# Supplementary Note: Sequence Changes in a Nanobody Modelled Against a NIPSNAP Protein

The target is the NIPSNAP protein from *Epibacterium ulvae*, possibly one domain of it: MILEIRTYRLQPSLRDEFLNFFTEVNAPALRAGGMRVSEPMTDLDEPDIVHWIRGFSSLADRDRIKDAFYDTDIWHNEIEPIVMPMIVEMTVKLVEGEMPQLFLASS

The starting binder is a nanobody, numbered sequentially along the chain shown: QVQLVESGGGLVQAGGSLRLSCAASGFTFSRYAMYWYRQAPGKEREWVAAISPVGGITRYADSVKGRFTISRDNAKNTVYLQMNSLKPEDTAVYYCNVNLYRSGEIIGTYWGQGTQVTVSA

Predicted structure:
């Protein structure tokens, strides 16, 4: 599958606020939009850096699913105005592989 | 074309005040958070302050809390930094900054040319 490994540097002191919003609002919306989404991970060295992973079956599915999700009112009106201002810098690595077992704790 | 132009820098004695302005053009200003950063000679650029798109939420680096105030006027496409109780360690080039985003991705990061602030002992 195709994975996006995403690393965000956040505005200072916003990590817990970001994690709460991501876990309670952003990630559930992404999953409802058809995306496989990891739990967020905190960087051990940099307190304002977080990481997360999302997966797609193919590059074509990635484009189709992302386009559909980011065209929604929930993204434009409820998620984007809150989450994007928290992010100072983002890095996205696009890789081929399998989703980490962190989602699959019950399997 | 995104353009950010800082002004209001200068030489000031310790304990003094300055007000910086950043005039923005080339994007929908009221949609984006705005930031101030500074860079002293030989040091990395550091974050100073942030303001939400409509101005209701402000955040500050610990080194400037209680002394600096960020504000914005969305009708004038301008962000401000009021700097009070200035110290020699506030000496730096001050930059305003914006990240433009689309579909959850940062598509552009823009900086002004900077304005020099020099605080004498």
């Amino acid at each position: 599958m195709i994975l996006e490994i995403r690393t965000y540097r956040l505005q200072p002191s916003l990590r817990d606020e970001f994690l709460n919003f991501f876990t309670e609002v952003n990630a559930p919306a992404l999953r409802a939009g058809g995306m496989r989404v990891s739990e967020p991970m905190t960087d051990l060295d940099e307190p304002d850096i977080v990481h997360w992973i999302r997966g797609f079956s193919s590059l074509a599915d990635r484009d189709r699913i992302k386009d559909a999700f980011y065209d929604t009112d929930i993204w434009h009106n409820e998620i984007e105005p809150i989450v994007m201002p928290m992010i100072v810098e983002m890095t996205v690595k696009l890789v081929e592989g399998e989703m980490p077992q962190l989602f699959l704790a019950s399997s | 074309q995104v353009q950010l132009v800082e002004s209001g820098g200068g030489l000031v004695q310790a304990g003094g005040s300055l007000r910086l302005s950043c005039a923005a053009s080339g994007f929908t200003f009221s949609r984006y958070a705005m930031y101030w950063y500074r860079q002293a000679p030989g040091k990395e650029r550091e974050w100073v302050a942030a303001i939400s798109p409509v101005g209701g939420i402000t955040r500050y680096a610990d080194s400037v809390k209680g002394r600096f105030t960020i504000s914005r006027d969305n009708a004038k496409n301008t962000v401000y930094l009021q700097m009070n109780s200035l110290k020699p360690e506030d000496t730096a080039v001050y930059y305003c900054n914006v990240n433009l985003y689309r579909s959850g991705e940062i598509i552009g990061t823009y900086w002004g040319q900077g304005t020099q602030v020099t605080v004498s002992a």

Every structure and every outcome below is computed, and no experiment stands behind any of them.

## The CDR3 tip and the CDR2 edge

The first variant carries p.Tyr101Arg/p.Ser103Glu, both in CDR3. Computationally, this binder compares very unfavorably with the starting design, which remains the incumbent. There, binder Tyr101 packs against target Glu80 and Met84, and binder Ser103 lies against target Tyr70. The variant yields no reliable predicted placement, so its own contacts cannot explain the result. One plausible factor is the loss of the aromatic ring at 101, but the two changes are not separated.

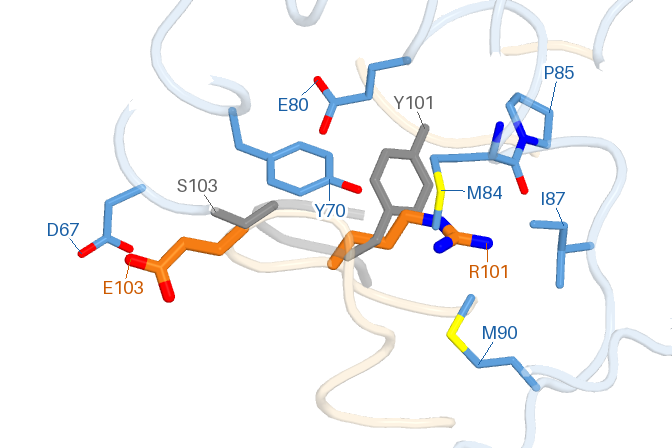
Close-up of p.Tyr101Arg/p.Ser103Glu, with the old side chains in gray, the new ones in orange and target residues including Tyr70, Glu80 and Met84 in blue. Each close-up shows one of several predicted models, with close polar atoms joined by dashes; only those that persist from model to model count as bonds in the text.

The next variant carries p.Ser52Ala/p.Arg59Tyr, both in CDR2. In this binder, the pair is predicted to boost binding, and it becomes the incumbent. Ser52 has no steady target contact, whereas Ala52 rests on target Pro81. Arg59 packs only on target Leu14; Tyr59 covers Leu14, Pro85 and Met86, and its side chain hydrogen-bonds to the backbone of Ile82. A likely reason is that a broad aromatic ring with a polar hydroxyl suits this largely nonpolar patch, though the share owed to each change is unknown.

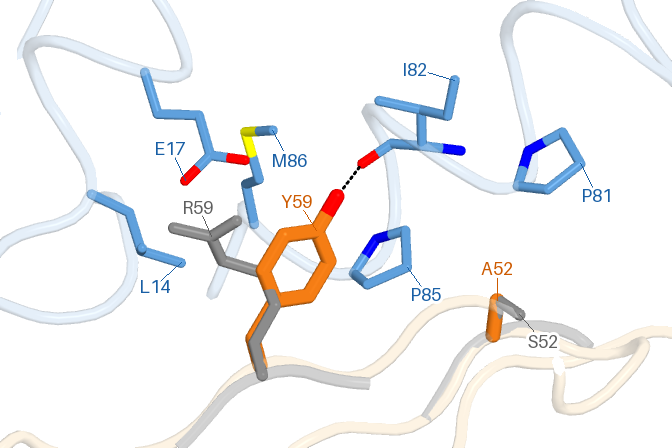
Close-up of p.Ser52Ala/p.Arg59Tyr, with target residues Leu14, Pro81, Ile82, Pro85 and Met86.

A further variant combines p.Ser103Gly/p.Gly108Asp in CDR3. Against the target, this form is predicted to perform on a par with the incumbent, which is retained. Gly103 keeps only a marginal contact with target Tyr70, where Ser103 had packed. Position 108 has no steady target contact before or after. Elsewhere, the side chain of binder Tyr35 gains a hydrogen bond to the backbone of target Ile87, and binder Asp62 gains one to target Ser13. These gains may offset the thinner contact at 103.

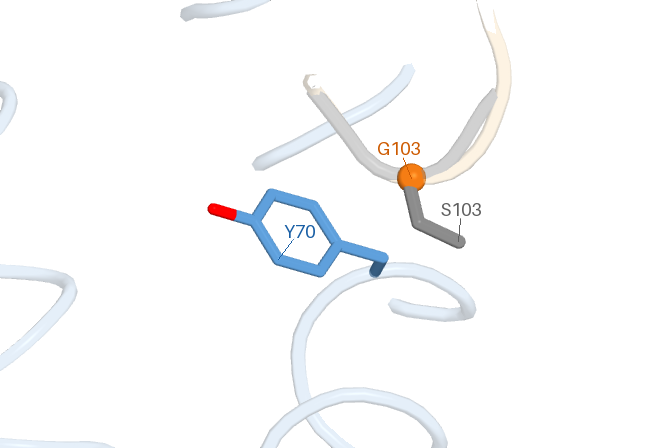
Close-up of p.Ser103Gly beside target Tyr70.

Positions 101 and 103 change together again in p.Tyr101Asn/p.Ser103Ile. Computationally, the binder carrying this pair compares far less favorably than the incumbent, which is kept. The change replaces the Tyr101 ring over target Glu80 and Met84 with a small polar side chain, and puts a greasy one where Ser103 meets Tyr70. No dependable pose emerges, so the contacts do not explain the outcome. Poorer coverage by Asn101 is a possible cause, but Ile103 may contribute as well.

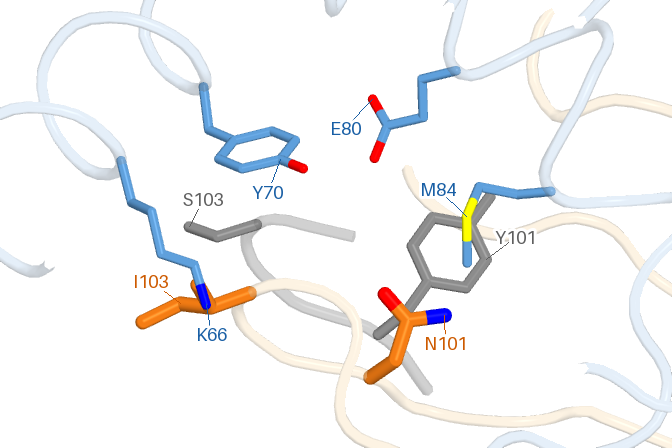
Close-up of p.Tyr101Asn/p.Ser103Ile, with target residues Lys66, Tyr70, Glu80 and Met84.

## Position 59 and the surrounding loops

The variant p.Tyr35Gly/p.Tyr59Ala alters CDR1 and CDR2. In this binder, the pair is predicted to reduce binding severely, and the incumbent stands. Tyr35 packs on target Gln11 and Pro85 and bonds through its side chain to the backbone of Met84; Gly35 has no steady target contact. Ala59 gives up the contacts of Tyr59 and meets Pro12 instead. The modelled binder also shifts on the target, and contacts from Trp47 and Asn99 are lost. Removing two large aromatic side chains probably leaves too little to hold the original placement.

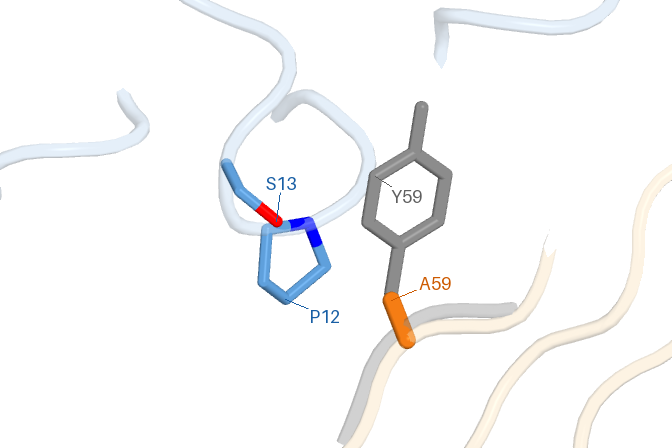
Close-up of p.Tyr59Ala, with target residues Pro12 and Ser13.

In p.Tyr59Arg/p.Asn99Arg, arginine enters both CDR2 and CDR3. Against the target, this form is predicted to perform worse than the incumbent, which is unchanged. Arg59 still packs on target Leu14 and forms a salt bridge with Glu17, but contact with Pro85, Met86 and the Ile82 backbone disappears. Asn99 hydrogen-bonds through its side chain to the backbone of Ile87 and Val88; Arg99 keeps the bond to Ile87 and only packs on Val88. The new charge pair apparently does not repay what is lost across the two sites.

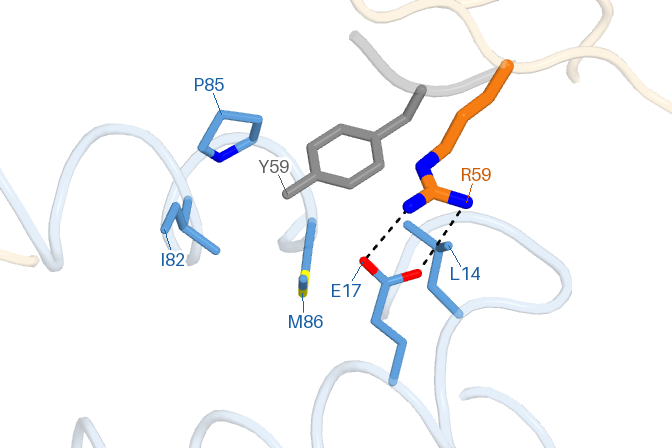
Close-up of p.Tyr59Arg, with target residues Leu14, Glu17, Ile82, Pro85 and Met86.

The variant p.Pro53Asn/p.Ser103Gly changes one residue in CDR2 and one in CDR3. Computationally, it compares favorably with the incumbent and takes its place. Both sites themselves contact the target less: Asn53 only grazes Glu80 and Pro81, where Pro53 had packed on Pro81, and Gly103 only grazes Lys66 and Tyr70. The gains lie elsewhere, in hydrogen bonds from the Tyr35 side chain to the Ile87 backbone, from Asp62 to Ser13 and from Tyr101 to Glu80. Slightly relaxed packing may let these polar contacts form, but neither change can be credited alone.

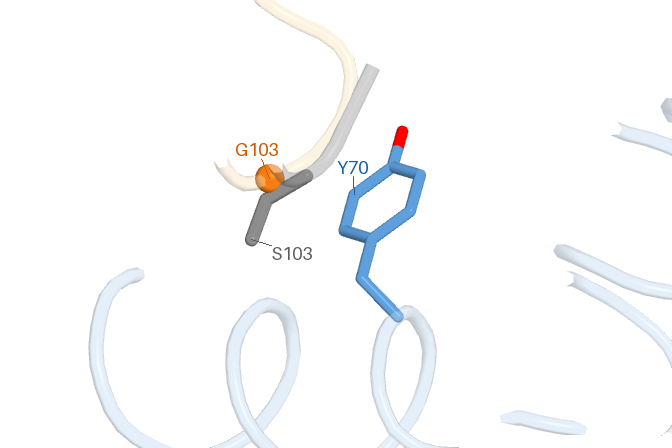
Close-up of p.Ser103Gly, with target residue Tyr70.

Two CDR2 residues change in p.Val54Ile/p.Tyr59Arg. In this binder, the pair is predicted to reduce binding by a large margin, and the incumbent is retained. Val54 packs on target Pro81, while the bulkier Ile54 makes no steady contact. Arg59 again exchanges the Pro85, Met86 and Ile82 contacts of tyrosine for a salt bridge with Glu17. Hydrogen bonds from Tyr35 and Tyr37 are lost too. Charge at 59 seems a poor substitute for an aromatic ring, though the effect of Ile54 is not isolated.

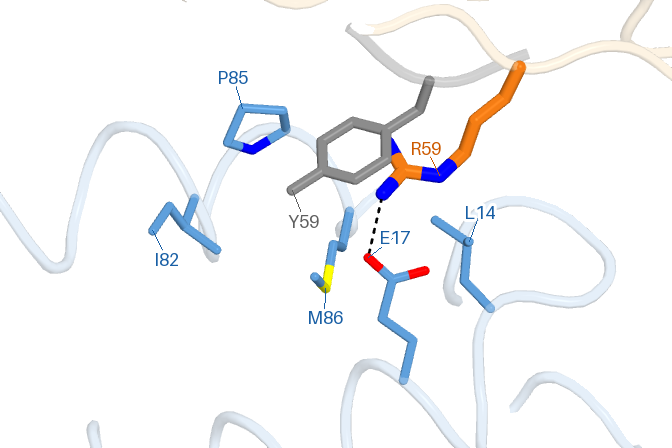
Close-up of p.Tyr59Arg in the p.Val54Ile background, with target residues Leu14, Glu17, Ile82, Pro85 and Met86.

The variant p.Tyr59Val tests this CDR2 position alone. Against the target, it is predicted to perform far worse than the incumbent, which stays in place. Val59 still packs on Leu14 but no longer reaches Pro85 or Met86, and it has no hydroxyl to bond to the Ile82 backbone. More distant contacts go as well: Asp62 with Ser13, Tyr101 with Glu80 and Glu105 with Arg62. Since nothing else changes, the loss can be traced to position 59, where valine is probably too small and wholly nonpolar.

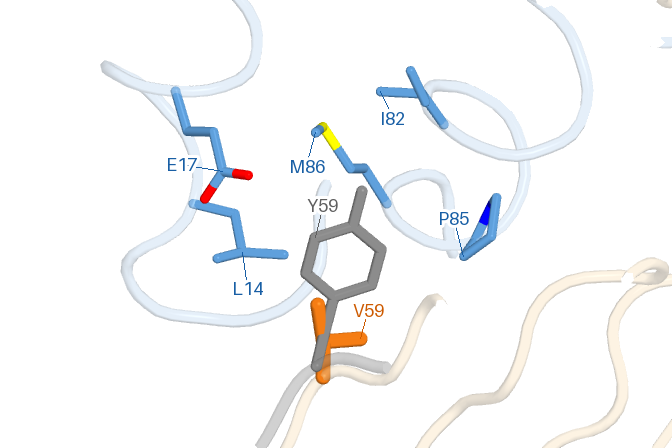
Close-up of p.Tyr59Val, with target residues Leu14, Glu17, Ile82, Pro85 and Met86.

The next variant joins p.Tyr59Leu in CDR2 to p.Gly104Leu in CDR3. Computationally, it compares unfavorably with the incumbent, which is kept. Leu59 retains Pro85 and Met86 but loses Leu14 and the bond to the Ile82 backbone. Leu104 keeps its own backbone hydrogen bond to target Arg6 and adds packing on Tyr70, Trp75, Met84 and Met90. Meanwhile Tyr35 no longer packs on Gln11, and Asn99 loses its bond to the Ile87 backbone. Extra greasy contact at 104 evidently does not offset the combined losses in the model.

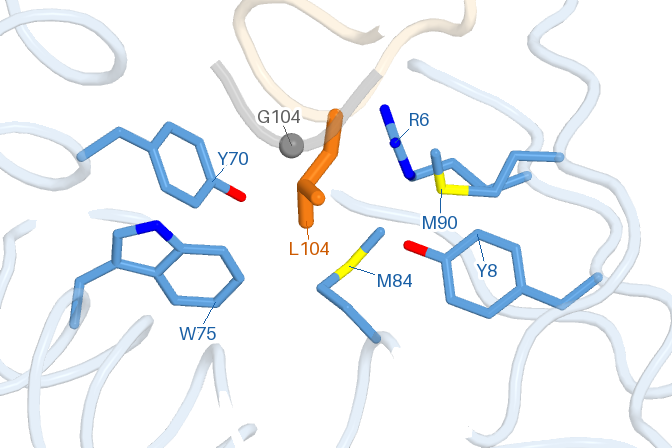
Close-up of p.Gly104Leu, with target residues Arg6, Tyr70, Trp75, Met84 and Met90.

## CDR3 from position 100 to position 106

The variant p.Leu100Ile makes one conservative change in CDR3. In this binder, it is not predicted to alter binding appreciably, and the incumbent is retained. Neither Leu100 nor Ile100 has a steady target contact. The only listed difference is a lost hydrogen bond between binder Asp62 and target Ser13. The similar outcome is unsurprising for two nonpolar side chains of equal size at a site away from the target.

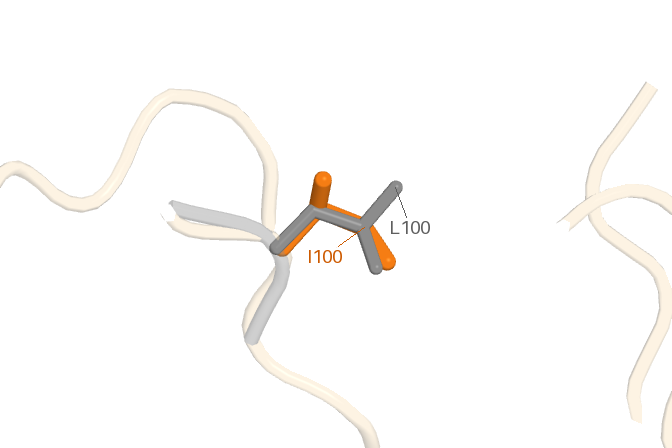
Close-up of p.Leu100Ile, with no target residue near enough to be drawn.

In p.Tyr59Lys/p.Glu105Val, CDR2 gains a positive charge and CDR3 loses a negative one. Against the target, this form is predicted to perform far worse than the incumbent, which stands. Lys59 packs on Leu14 and pairs with Glu17 but abandons Pro85, Met86 and the Ile82 backbone. Glu105 forms salt bridges with target Arg6, Arg62 and Lys66 and packs on Met90 and Val92, despite lying near the like-charged Glu4. Val105 only brushes Met90. Loss of the acid in this basic setting is a likely contributor, alongside the change at 59.

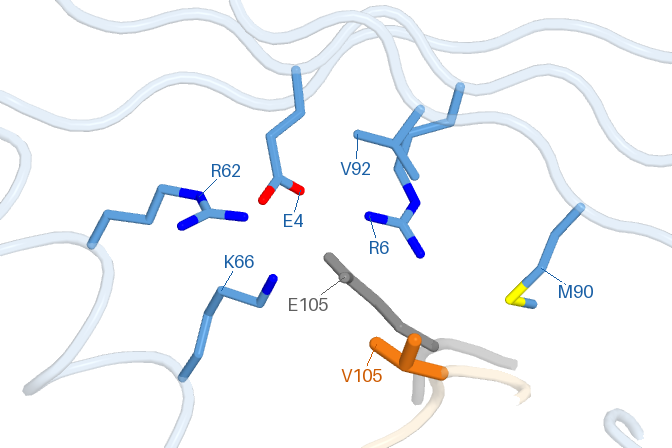
Close-up of p.Glu105Val, with target residues Glu4, Arg6, Arg62, Lys66, Met90 and Val92.

The variant p.Gly103Gln changes CDR3 alone. Computationally, it compares favorably with the incumbent and replaces it. Gly103 only skims target Lys66 and Tyr70; Gln103 packs on both and hydrogen-bonds to Asp67. Some contacts are given up, including the Asp62 bond to Ser13, the Gly104 backbone bond to Arg6 and the Glu105 salt bridge with Arg62. The predicted gain is nevertheless attributable to this change, probably because a longer, polar side chain fills space that glycine leaves open.

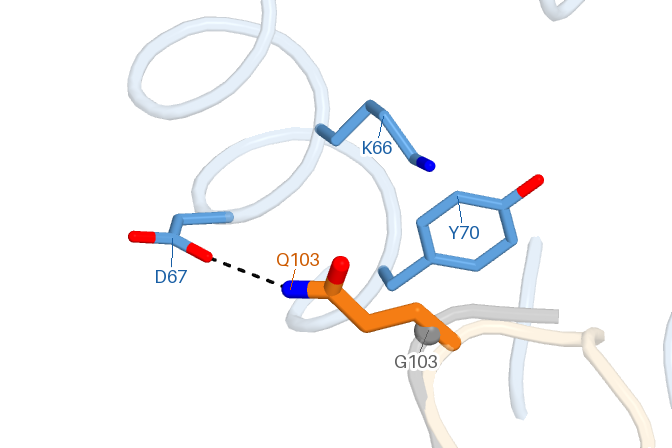
Close-up of p.Gly103Gln, with target residues Lys66, Asp67 and Tyr70.

The variant p.Tyr59Val/p.Ile106Val trims side chains in CDR2 and CDR3. In this binder, the pair is predicted to reduce binding strongly, so the incumbent remains. Val59 again keeps Leu14 and loses Pro85, Met86 and the Ile82 backbone. Ile106 packs on Glu89 and Met90, whereas Val106 barely reaches Met90. Glu105 regains its salt bridge with Arg62, yet contacts from Tyr35, Tyr37 and Trp47 weaken. Reduced side-chain size is a reasonable explanation, but the part played by Val106 is unresolved.

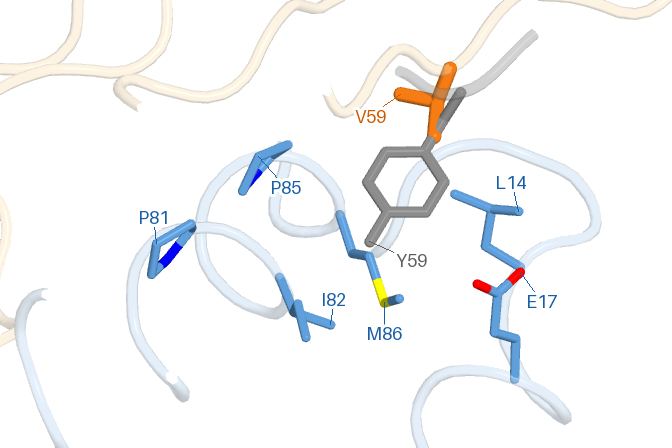
Close-up of p.Tyr59Val in the p.Ile106Val background, with target residues Leu14, Pro81, Ile82, Pro85 and Met86.

A single CDR3 change defines p.Gly104Pro. Against the target, it is predicted to perform far worse than the incumbent, which is unchanged. Gly104 lies lightly against Arg6, Tyr70, Trp75, Met84 and Met90; Pro104 packs more firmly on Tyr70 and Trp75. Around it, however, the Tyr35 bond to the Ile87 backbone, the Gln103 bond to Asp67 and the packing of Glu105 on Arg6 are lost. The rigid proline ring may force the loop away from a shape that supports these neighbors.

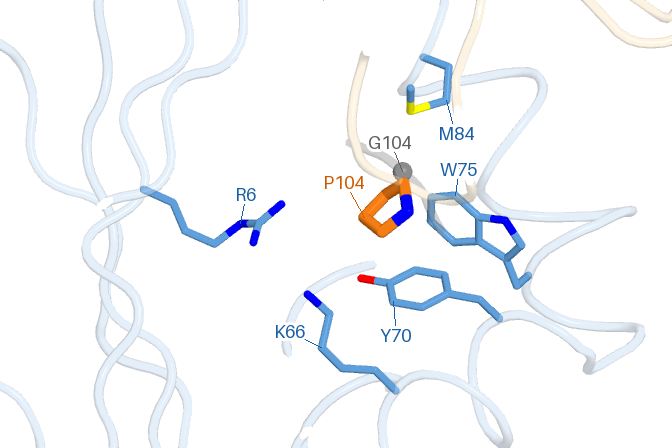
Close-up of p.Gly104Pro, with target residues Arg6, Lys66, Tyr70, Trp75 and Met84.

## CDR2 and CDR3 across the target helices

The variant p.Asn53Gly/p.Tyr101Val changes both loops. Computationally, it compares very unfavorably with the incumbent, which is kept. Asn53 lightly touches Glu80 and Pro81, and Gly53 makes no steady contact. Tyr101 packs on Glu80 and Met84 and hydrogen-bonds to Glu80; Val101 reaches only Met84. The pose shifts, moving Tyr35 from Gln11 toward Pro81 and Trp47 onto Pro85. Valine's lack of both a ring and a polar group probably matters here, although Gly53 may share responsibility.

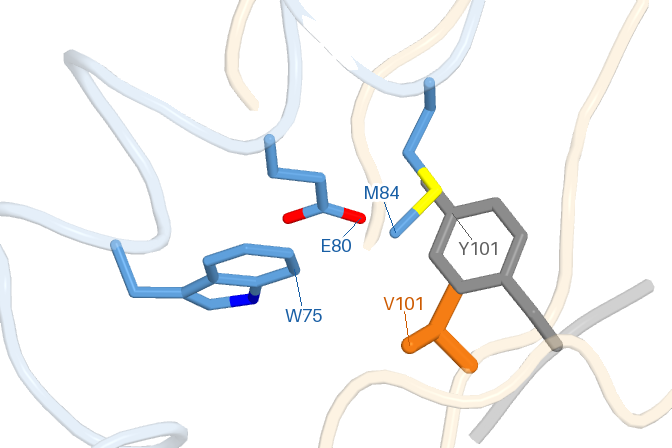
Close-up of p.Tyr101Val, with target residues Trp75, Glu80 and Met84.

In p.Tyr59Lys/p.Gly104Leu, lysine enters CDR2 and leucine CDR3. In this binder, the pair is predicted to reduce binding, and the incumbent stands. Lys59 gains Glu17 but loses Pro85, Met86 and the Ile82 backbone. Leu104 packs on Tyr70, Trp75, Met84 and Met90 and makes a backbone hydrogen bond to Arg6. Glu105 also pairs with Arg62, but Asn99 loses its bond to the Ile87 backbone and Gln103 no longer packs on Tyr70. The added contacts seem not to compensate for losing the aromatic ring and disturbing its neighbors.

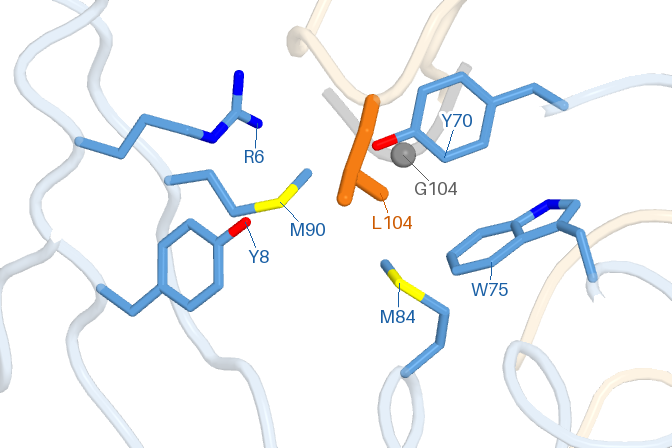
Close-up of p.Gly104Leu in the p.Tyr59Lys background, with target residues Arg6, Tyr70, Trp75, Met84 and Met90.

The variant p.Ala50Glu/p.Glu105Leu adds an acid in CDR2 and removes one from CDR3. Against the target, this form is predicted to perform far worse than the incumbent, which is retained. Ala50 packs on Pro85, while Glu50 only grazes Gln11, Leu14 and Pro85. Leu105 keeps Met90 but loses the salt bridges with Arg6 and Lys66 and the packing on Val92. Tyr35 also gives up its packing on Pro85. Misplaced charge at 50 and missing charge at 105 are both plausible causes.

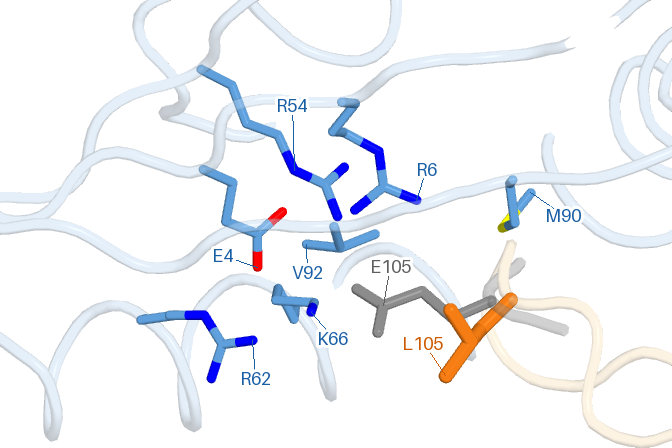
Close-up of p.Glu105Leu, with target residues Glu4, Arg6, Lys66, Met90 and Val92.

The variant p.Tyr101Asn isolates a CDR3 position seen earlier in combination. Computationally, it compares far less favorably than the incumbent, which is unchanged. Asn101 retains the hydrogen bond to Glu80 and packing on Met84 but no longer packs on Glu80. The pose shifts: Ala33 moves from Pro85 to Glu80 and Pro81, and Tyr35 loses Gln11 and the Met84 backbone. Because the hydrogen bond survives, the missing aromatic bulk is the likelier reason.

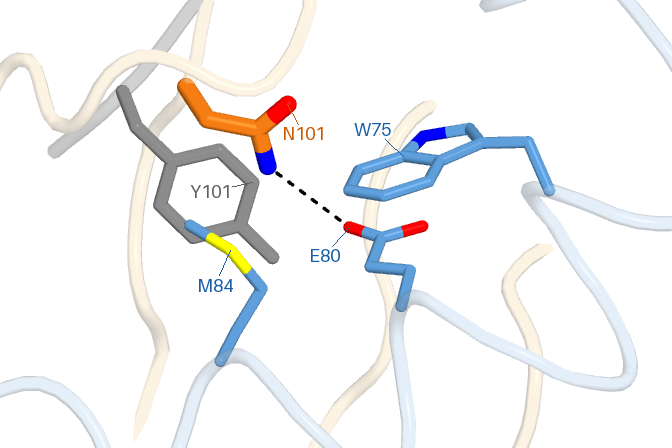
Close-up of p.Tyr101Asn, with target residues Trp75, Glu80 and Met84.

## The final design

The overall best is the incumbent established by p.Gly103Gln. Relative to the start it carries p.Ser52Ala/p.Pro53Asn/p.Arg59Tyr/p.Ser103Gln, and it is predicted to bind far better, with a confidently modelled interface: QVQLVESGGGLVQAGGSLRLSCAASGFTFSRYAMYWYRQAPGKEREWVAAIANVGGITYYADSVKGRFTISRDNAKNTVYLQMNSLKPEDTAVYYCNVNLYRQGEIIGTYWGQGTQVTVSA

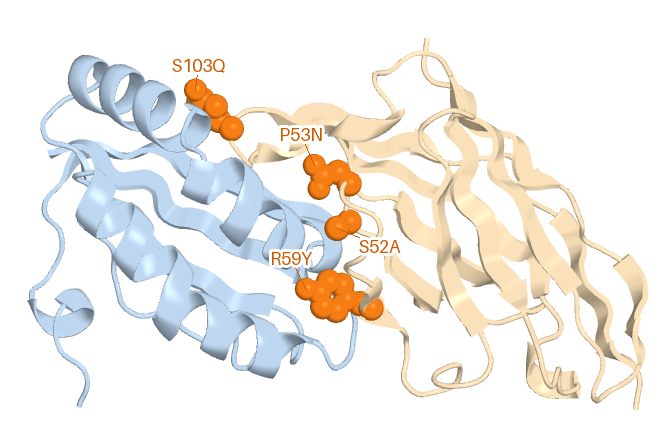
The whole final complex, with the target in pale blue, the binder in pale orange and the side chains that differ from the start as orange spheres.

## What this target wants from a binder

The predictions favor aromatic side chains at the center of the interface. Position 59 wants tyrosine, which covers Leu14, Pro85 and Met86 and reaches the Ile82 backbone. Valine alone is predicted to be far worse there, and alanine, leucine, lysine and arginine all appear in weaker combinations; a salt bridge with Glu17 does not rescue the charged ones. Position 101 also wants tyrosine, over Glu80 and Met84, since asparagine alone costs a great deal. Tyr35 probably matters too, but its loss is tested only alongside that of Tyr59.

At 103, the model favors a long polar side chain such as glutamine, which meets Lys66, Tyr70 and Asp67. At 104, glycine is best kept: proline alone is strongly disfavored, and leucine appears only in weaker pairs. An acid at 105 suits Arg6 and Lys66, and its nonpolar replacements accompany large predicted losses, though always with a second change.

The evidence is softer elsewhere. Small, nonpolar Ala50 and Ala52 fit beside Pro85 and Pro81, Asn53 belongs to a favorable pair, and Asn99 and Ile106 make contacts that their tested replacements weaken. Position 100 tolerates isoleucine. Overall, the predictions advise against shrinking the key tyrosines, trading them for charge, or stiffening the CDR3 loop at 104.